# Nanobody design against a carboxypeptidase regulatory-like domain-containing protein

Target, a carboxypeptidase regulatory-like domain-containing protein from Planctomycetaceae, possibly a single domain: MYLMSRQFCFMAIMLGASLCLPACSQQTGPERFRVSGTVTYEGEPVPAGSISFEPDSSKGNSGPGTLVEIHDGKFDTGTRKGVIEGAMIARIIGYDGVKLPESDLGKTIFPQKSVSLELPAEDSTQDIELTADK

Starting nanobody binder, numbered sequentially rather than by an antibody scheme: QVQLVESGGGLVQPGGSLRLSCAASGFISNFKYVGWYRQAPGKQRELVARFTNGGTIEYADSVKGRFTISGDNAKNTVYLQMNSLKPEDTAVYYCNAVLFAGGSPNAYDMYWGQGTQVTVSS

Here is the predicted structure of the unmutated complex.
């Protein structure tokens, strides 16, 4: 009977291993790449804010969007939650960074802006220069 | 997975009011932002109002004093009360959730609803 007990444990191990394989291969989302850089308005670093990177469907791109925060004129998505490649609309919101009772980031310093970008299939640096005329 | 469903849009006269609702299906208690965007014909989508998970609220300048964002955690629902509506408020209004995705403190995943039309016209 000890041989059947070993074979029974062997069968249980094999069943457990079979159940794990499909779950390990479920990463089907598009590859994402680190995007970092600077954001300026009229030549000055944007103190605080956010950038939303959304695929530009008008140019045939699709997929998940990514938001990254701006700190002292800089942003960095990091390597774990990057941005997909291709044509993007970057939507930028900027604040003066002077905390108010009604707003942690202070007042907006420009009307919300959109910038068209083409992101490569690799980690990249994107420096965004905003002006009042845009 | 998070699904967002907007409701409450419609046709309203200038000076009128509407209340938009966004019901979330799925787990949204770990959010960075939850709020509303809008897109008028021929324009880019713009932020209207958003919560942070710390309770701070940001409004677009064009809606301050007229619009109020609120939430009901028990119902997993976010509201936008829109008062003193103007023709320039005509747009598709989108619910948005920005969730912590783990591993990166500076970047987040964005989720969108399908949108609800608001039309302000006499």
């Amino acid at each position: 009977m000890y041989l059947m007990s070993r074979q029974f444990c062997f069968m249980a191990i094999m069943l457990g291993a079979s159940l794990c394989l499909p779950a390990c291969s479920q990463q089907t989302g598009p590859e994402r790449f680190r995007v970092s850089g600077t954001v300026t308005y009229e030549g000055e670093p944007v103190p605080a804010g956010s950038i939303s990177f959304e695929p530009d469907s008008s140019k045939g791109n699709s997929g998940p969007g990514t938001l990254v925060e701006i700190h002292d004129g800089k942003f960095d998505t990091g390597t774990r939650k990057g941005v997909i490649e291709g044509a993007m609309i970057a939507r930028i919101i900027g604040y003066d960074g002077v905390k108010l009772p009604e707003s942690d980031l202070g007042k907006t310093i420009f009307p919300q802006k959109s910038v068209s970008l083409e992101l490569p299939a690799e980690d990249s640096t994107q420096d965004i220069e905003l002006t009042a005329d845009k | 997975q998070v699904q967002l469903v907007e409701s409450g849009g419609g046709l309203v006269q200038p000076g009128g009011s509407l209340r938009l609702s966004c019901a979330a299906s799925g787990f949204i208690s770990n959010f960075k932002y939850v709020g509303w965007y809008r897109q008028a014909p021929g324009k880019q989508r713009e932020l209207v109002a958003r919560f942070t998970n710390g309770g701070t609220i940001e409004y677009a300048d064009s809606v301050k004093g007229r619009f109020t964002i609120s939430g009901d955690n028990a119902k997993n629902t976010v509201y936008l009360q829109m008062n003193s509506l103007k023709p320039e408020d005509t747009a598709v209004y989108y619910c948005n959730a920005v969730l912590f995705a783990g591993g990166s403190p500076n970047a987040y995943d964005m989720y969108w609803g399908q949108g609800t039309q608001v039309t302000v016209s006499s």

All structures and binding changes described here were predicted by computation, not measured.

## Round 1

The binder's Tyr33, in CDR1, was changed to Gly. It had packed against the target's Leu67 and hydrogen-bonded to Glu69.

The variant's predicted binding was weaker than that of the template, the best design so far, which was kept. No reliable bound structure emerged. Glycine has no side chain to supply either contact, which probably explained the loss.

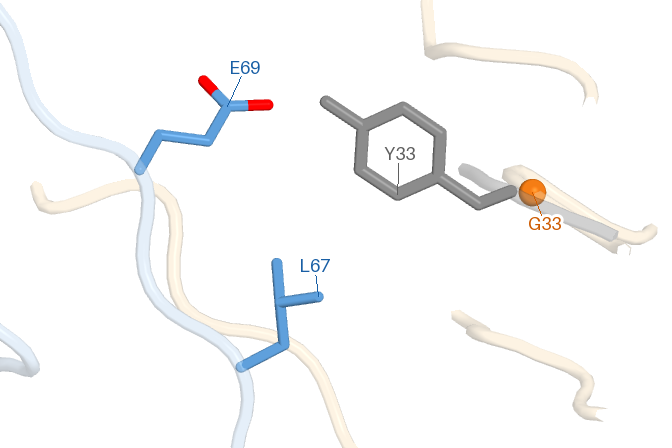
Tyr33 to Gly near the target's Leu67 and Glu69, with the old side chain gray, the new residue orange and target residues blue. In every panel, a dashed line is a polar contact in that particular model; a bond that most other predictions lack is treated as absent in the text.

## Round 2

The binder received Tyr33 to Phe and, in CDR3, Asn106 to Arg and Tyr108 to Gln. Tyr33 and Tyr108 had both contacted the target's Leu67 and Glu69, with Tyr108 also pairing backbone to backbone with Leu67. Asn106 had only grazed that strand and Asp76.

Predicted binding after these substitutions was greatly reduced, and the template stayed. The complex could not be modelled confidently. Altering several contacts along one strand may have been too disruptive, but no single cause could be identified.

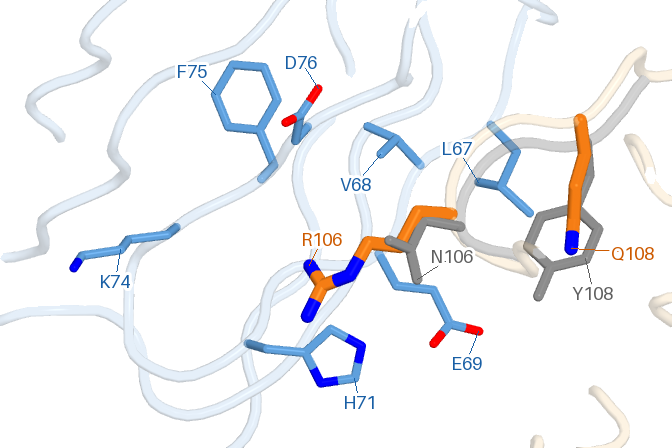
Asn106 to Arg and Tyr108 to Gln, with target residues including Leu67, Glu69 and Asp76.

## Round 3

The binder's Lys32, in CDR1, was changed to Tyr. It had formed a salt bridge with the target's Glu69.

Taken on its own, this substitution was predicted to disfavor binding, and it was dropped. Tyr32 packed and hydrogen-bonded against Glu69, while hydrogen bonds from the binder's Thr56 and Asp61 to the target disappeared. A neutral hydroxyl was probably a poorer partner for the carboxylate than a positive charge.

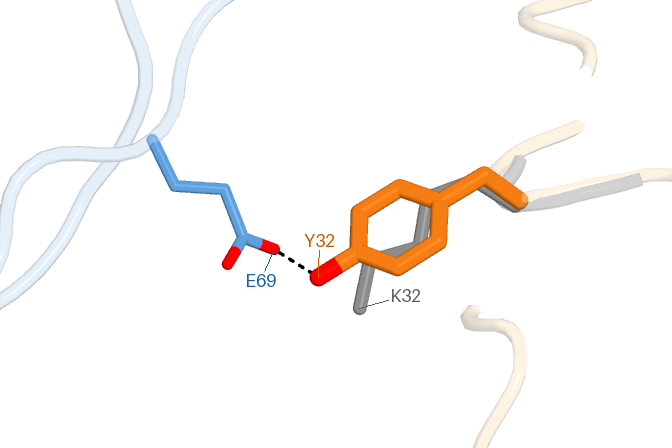
Lys32 to Tyr beside the target's Glu69.

## Round 4

The binder's CDR3 received Ala101 to Ile, Ala107 to Thr and Met110 to Glu. Both alanines had rested on the target's Lys81, and Ala107 also on Thr77. Met110 had lain across Ser52, Gly65, Thr66 and Leu67, with a backbone hydrogen bond to Gly65.

Predicted binding strength was higher than for the template, and this variant replaced it. Ile101 still packed on the target's Lys81, Thr107 hydrogen-bonded to the Thr77 backbone, and Glu110 hydrogen-bonded to Ser52 while keeping the Gly65 pairing.

Elsewhere, the binder's Arg45 gained a salt bridge to the target's Glu54, despite nearing the like-charged Arg91, and the binder's Arg50 hydrogen-bonded to the target's Tyr95. The binder's Thr56 and Asp61 lost their hydrogen bonds. The new polar contacts plausibly outweighed the costs, though no substitution could be credited alone.

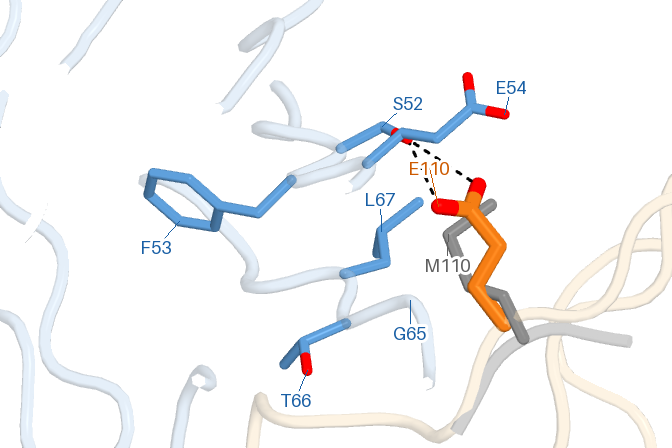
Met110 to Glu, with target residues including Ser52, Glu54 and Gly65.

## Round 5

The binder's CDR3 received Val98 to Ile, Gly102 to Leu and Gly103 to Leu. Val98 had packed on the target's Leu67, and the glycines had only brushed Arg80.

Predicted affinity decreased sharply relative to the template, which was retained. The binder shifted, Ile98 hardly reached the target's Leu67, and the binder's Arg50 lost its bond to the target's Tyr95. The leucines made little contact, so the added bulk may have displaced the loop without compensation.

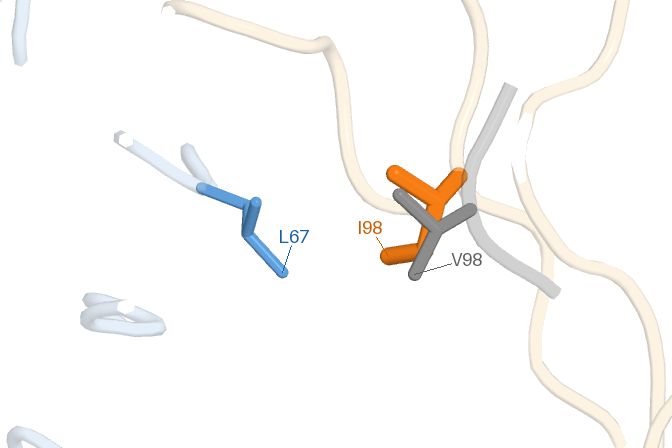
Val98 to Ile beside the target's Leu67.

## Round 6

The binder received Ser104 to Pro, Thr107 to Val and Glu110 to Gln. Ser104 had lightly touched the target's Thr77, Arg80 and Lys81. Thr107 had hydrogen-bonded to the Thr77 backbone, and Glu110 to Ser52 and Gly65.

What these substitutions produced was much weaker predicted binding, so they were discarded. No dependable bound structure was obtained. Proline restricts the backbone and the other changes removed a hydroxyl and a charge, any of which might have unsettled CDR3.

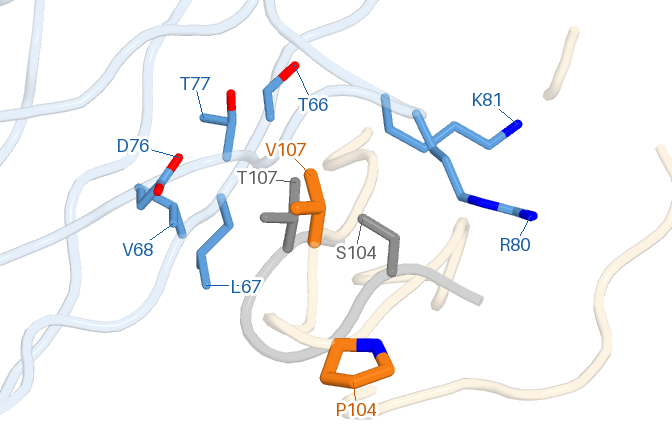
Thr107 to Val and Ser104 to Pro, with target residues including Thr77, Arg80 and Lys81.

## Round 7

The binder's Asn106 was changed to Tyr. In the template it had packed and paired backbones with the target's Glu69, and hydrogen-bonded to His71.

In this variant, predicted binding was about as strong as in the template, which stayed. Tyr106 kept the Glu69 contacts and packed on His71 instead of hydrogen-bonding to it. The exchange was apparently an even one.

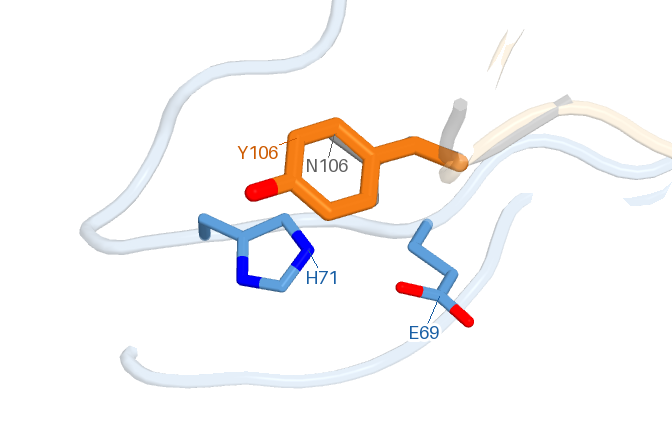
Asn106 to Tyr beside the target's Glu69 and His71.

## Round 8

The binder's Thr56, in CDR2, was changed to Leu. By then it had only faint contact with the target's loop residues Glu102 and Asp104.

Predicted binding after this substitution improved, and the variant became the template. Leu56 packed against the target's Asp104. Since even a nonpolar residue helped beside this acidic loop, greater reach was the likely benefit.

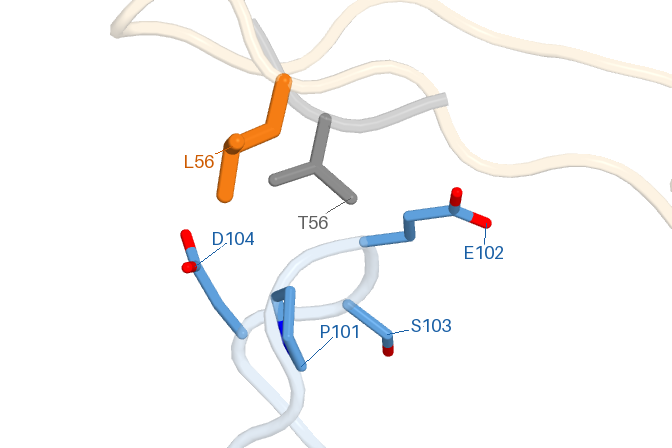
Thr56 to Leu beside the target's loop from Pro101 to Asp104.

## Round 9

The binder received Leu56 to Arg and, in CDR3, Phe100 to Pro and Gly102 to Glu. Leu56 had packed on the target's Asp104, while the other two had no consistent target contact.

Taken together, the substitutions were predicted to favor binding, and all were carried forward. Arg56 formed a salt bridge with the target's Asp104, packed on its Glu102 and hydrogen-bonded to the Pro101 backbone. The binder's Pro100 made no lasting contact, and its Glu102 merely grazed the target's Arg80, against which the binder's Ser104 now packed. The binder's Gln44 lost a hydrogen bond to the target's Ser114 backbone.

A long, positive side chain suited the acidic loop, making Arg56 a plausible contributor, although it was not tested alone.

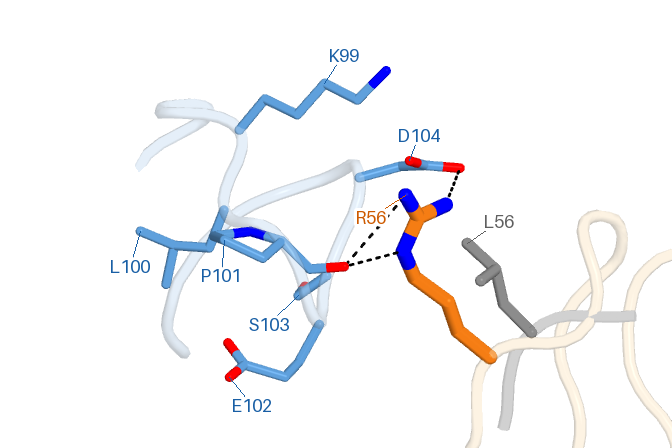
Leu56 to Arg, with target residues including Pro101, Glu102 and Asp104.

## Round 10

The binder received Val98 to Ile, Glu102 to Asp and Asp109 to Gln. Val98 had packed on the target's Leu67, and the binder's Glu102 had skimmed Arg80. Asp109, in CDR3, had formed salt bridges with the target's Arg32 and Lys81.

Predicted binding strength was lower than for the template, which was kept. Ile98 and Asp102 made much the same contacts as before, but the binder's Ser104 no longer packed on the target's Arg80. Gln109 hydrogen-bonded to the target's Arg32 and Gly65 backbone. Losing an acid between two basic residues was the likeliest cost.

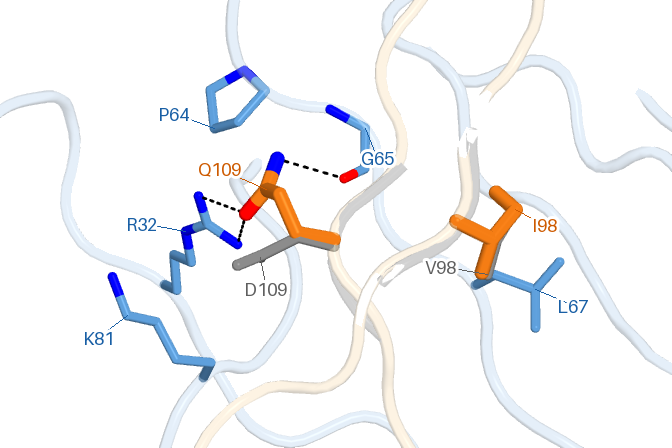
Asp109 to Gln and Val98 to Ile, with target residues including Arg32, Leu67 and Lys81.

## Round 11

The binder received Gly103 to Asp, Ser104 to Ala and Thr107 to Ile. Gly103 had brushed the target's Arg80, Ser104 had packed on it, and Thr107 had packed and hydrogen-bonded against Thr77.

Predicted affinity roughly matched that of the template, which remained. Asp103 and Ala104 contacted the target's Arg80 much as their predecessors had. Ile107 gave up the hydrogen bond but packed on the target's Thr66, Thr77, Lys81 and Gly82, and this broader contact may have compensated.

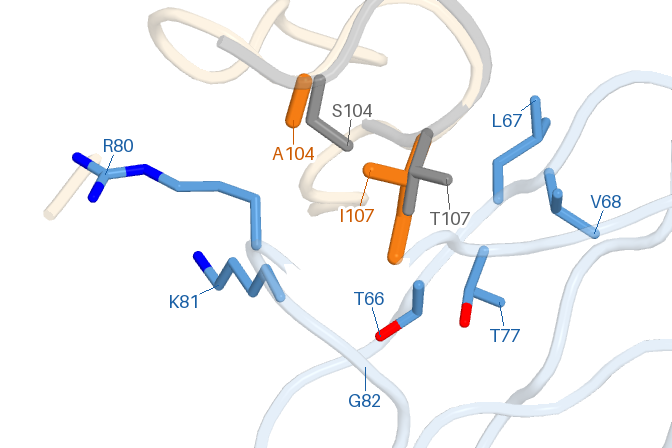
Thr107 to Ile and Ser104 to Ala, with target residues including Thr66, Thr77, Arg80 and Lys81.

## Round 12

The binder received Arg56 to Thr, Ser104 to Tyr and Glu110 to Gln. Arg56 had engaged the target's Pro101, Glu102 and Asp104. The binder's Ser104 had rested on the target's Arg80, and Glu110 had bonded to Ser52 and Gly65.

The result was far weaker predicted binding, and the template stood. Thr56 only packed on the target's Glu102 and Ser103, while Tyr104 packed on Gly78 and Arg80 and hydrogen-bonded to the Arg80 backbone. Gln110 hydrogen-bonded to the target's Ser52 and Glu54 but lost the Gly65 pairing. The target's Glu54 also exchanged its salt bridge with the binder's Arg45 for contacts with the binder's Trp112. The lost salt bridges and backbone pairing probably outweighed the gains.

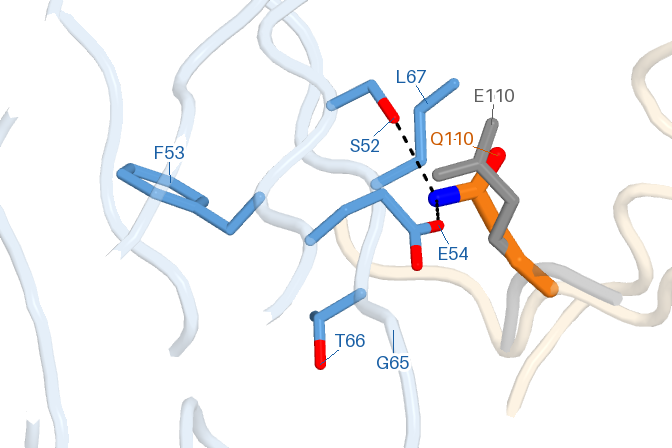
Glu110 to Gln, with target residues including Ser52, Glu54 and Gly65.

## Round 13

The binder received Glu102 to Gly, Thr107 to Val and Glu110 to Met. These residues had, respectively, grazed the target's Arg80, hydrogen-bonded to Thr77, and hydrogen-bonded to Ser52 and Gly65.

In this variant, predicted binding was weaker than in the template, which was retained. Gly102 made a backbone hydrogen bond to the target's Arg80, Val107 only packed on Thr77, and Met110 regained its starting contacts. The binder's Arg56 stopped packing on the target's Glu102. The salt bridge from the binder's Arg45 to the target's Glu54 vanished again, suggesting that Glu110 supported it indirectly.

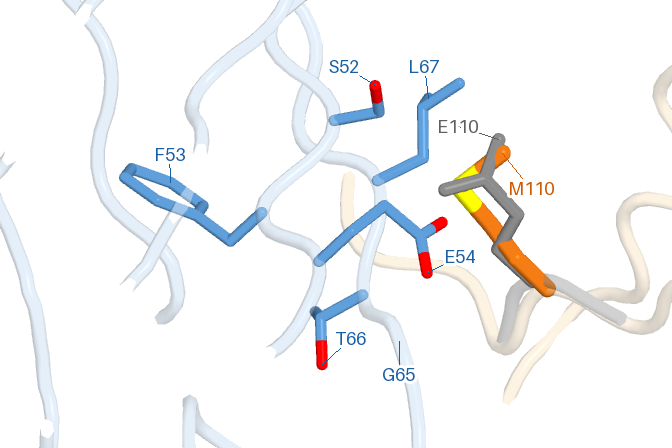
Glu110 to Met, with target residues including Ser52, Glu54, Gly65 and Leu67.

## Round 14

The binder received Arg50 to Ala in CDR2, Ile101 to Leu and Tyr108 to Phe. Arg50 had hydrogen-bonded to the target's Tyr95, and Ile101 had packed on Lys81. Tyr108 had packed on Leu67 and Glu69, hydrogen-bonding to the backbone of the first and to the second.

Predicted binding after these substitutions fell steeply, and they were dropped. Ala50 lost touch with the target, Leu101 still met Lys81, and Phe108 lost only the Glu69 hydrogen bond. The binder's Ser104 also stopped packing on the target's Arg80. Removing Arg50 may have been costly, but its effect was not isolated.

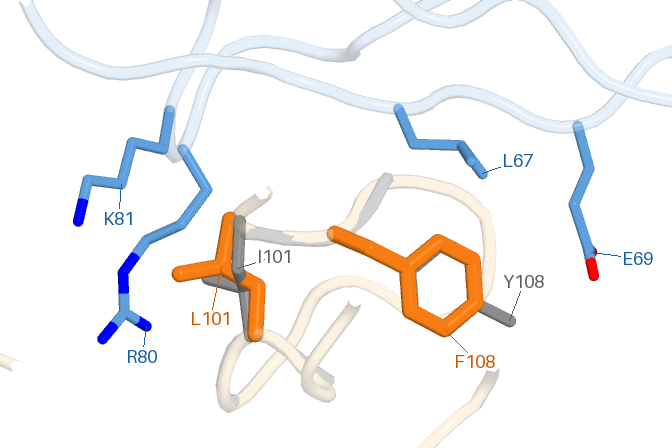
Tyr108 to Phe and Ile101 to Leu, with the target's Leu67, Glu69, Arg80 and Lys81.

## Round 15

The binder received Arg56 to Gln, Glu102 to Leu and Tyr108 to Ser. Arg56 had formed a salt bridge with the target's Asp104, the binder's Glu102 had brushed Arg80, and Tyr108 had contacted Leu67 and Glu69.

Taken together, these substitutions were predicted to be roughly neutral for binding, so the template stayed. Gln56 packed on the target's Glu102 and Ser103 and hydrogen-bonded to Asp104, including its backbone. Leu102 still hardly touched the target, and Ser108 kept only the backbone bond to Leu67. Neither the charge at binder position 56 nor the ring at 108 seemed indispensable in this combination.

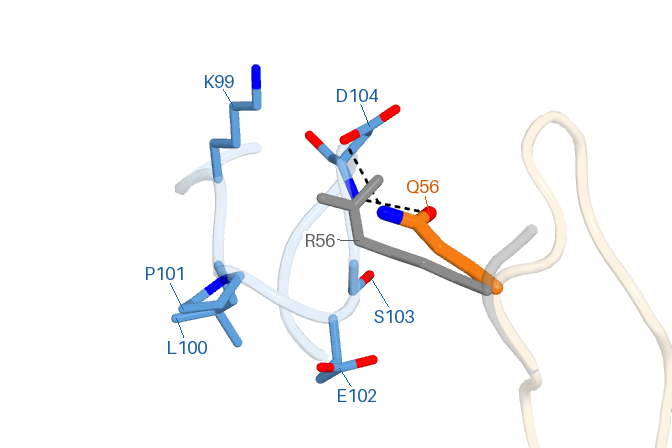
Arg56 to Gln, with target residues including Glu102, Ser103 and Asp104.

## Round 16

The binder received Asn53 to Leu in CDR2, Ile101 to Leu and Tyr108 to Arg. Asn53 had no regular target contact, Ile101 had packed on the target's Lys81, and Tyr108 had engaged Leu67 and Glu69.

Predicted binding strength was far lower than for the template, which was kept. The model gave no trustworthy complex, so contacts could not explain the result. Leu101 had also been present in round 14, making it a suspect, though never tested alone.

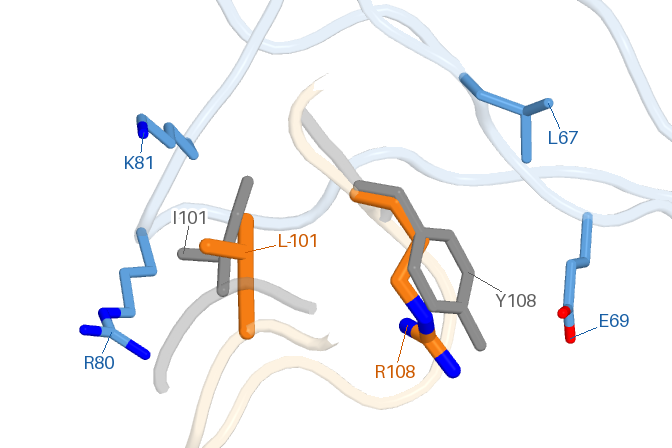
Tyr108 to Arg and Ile101 to Leu, with the target's Leu67, Glu69, Arg80 and Lys81.

## The final design

The best design came from round 9 and carried Thr56 to Arg, Phe100 to Pro, Ala101 to Ile, Gly102 to Glu, Ala107 to Thr and Met110 to Glu. It was predicted to bind far better than the starting nanobody, with a confidently modelled interface.

Final sequence: QVQLVESGGGLVQPGGSLRLSCAASGFISNFKYVGWYRQAPGKQRELVARFTNGGRIEYADSVKGRFTISGDNAKNTVYLQMNSLKPEDTAVYYCNAVLPIEGSPNTYDEYWGQGTQVTVSS

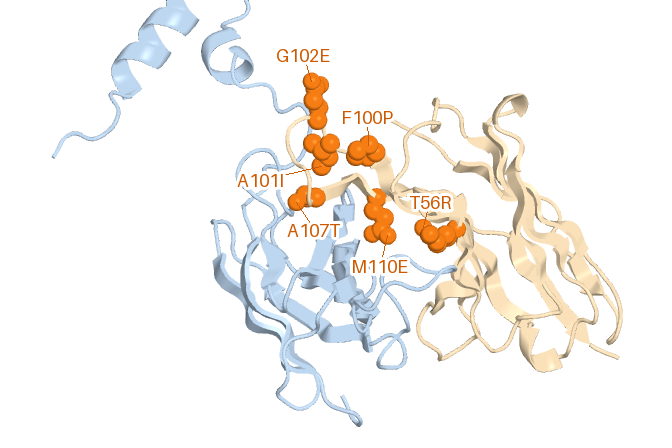
The whole final complex, with the target pale blue, the binder pale orange and side chains that differ from the start as orange spheres.

## What the target wants from a binder

The predictions favored a CDR3 whose backbone, at positions 106, 108 and 110, paired with the target's Glu69, Leu67 and Gly65. The binder's Tyr33 and Val98 covered Leu67, and its Tyr108 packed alongside, although serine was tolerated there in one combination.

Around this strand, they favored complementary charges: the binder's Lys32 against the target's Glu69, and its Asp109 between the target's Arg32 and Lys81. Glutamate at binder position 110 bonded to the target's Ser52 and accompanied the salt bridge from the binder's Arg45 to the target's Glu54. Binder position 56 suited a side chain long enough to reach the target's Asp104, such as Arg, Gln or Leu. The binder's Arg50 and Glu58 held the target's Tyr95, and its Ile101 rested on the target's Lys81. Binder position 106 accepted Asn or Tyr, while 107 appeared to suit either hydrogen-bonding Thr or broadly packing Ile.

On the binder, the predictions argued against glycine at 33 and tyrosine at 32. With less certainty, because the substitutions came in groups, they also disfavored removing the acids at 109 or 110, removing Arg50, and placing isoleucine at 98, leucine at 101 or valine at 107.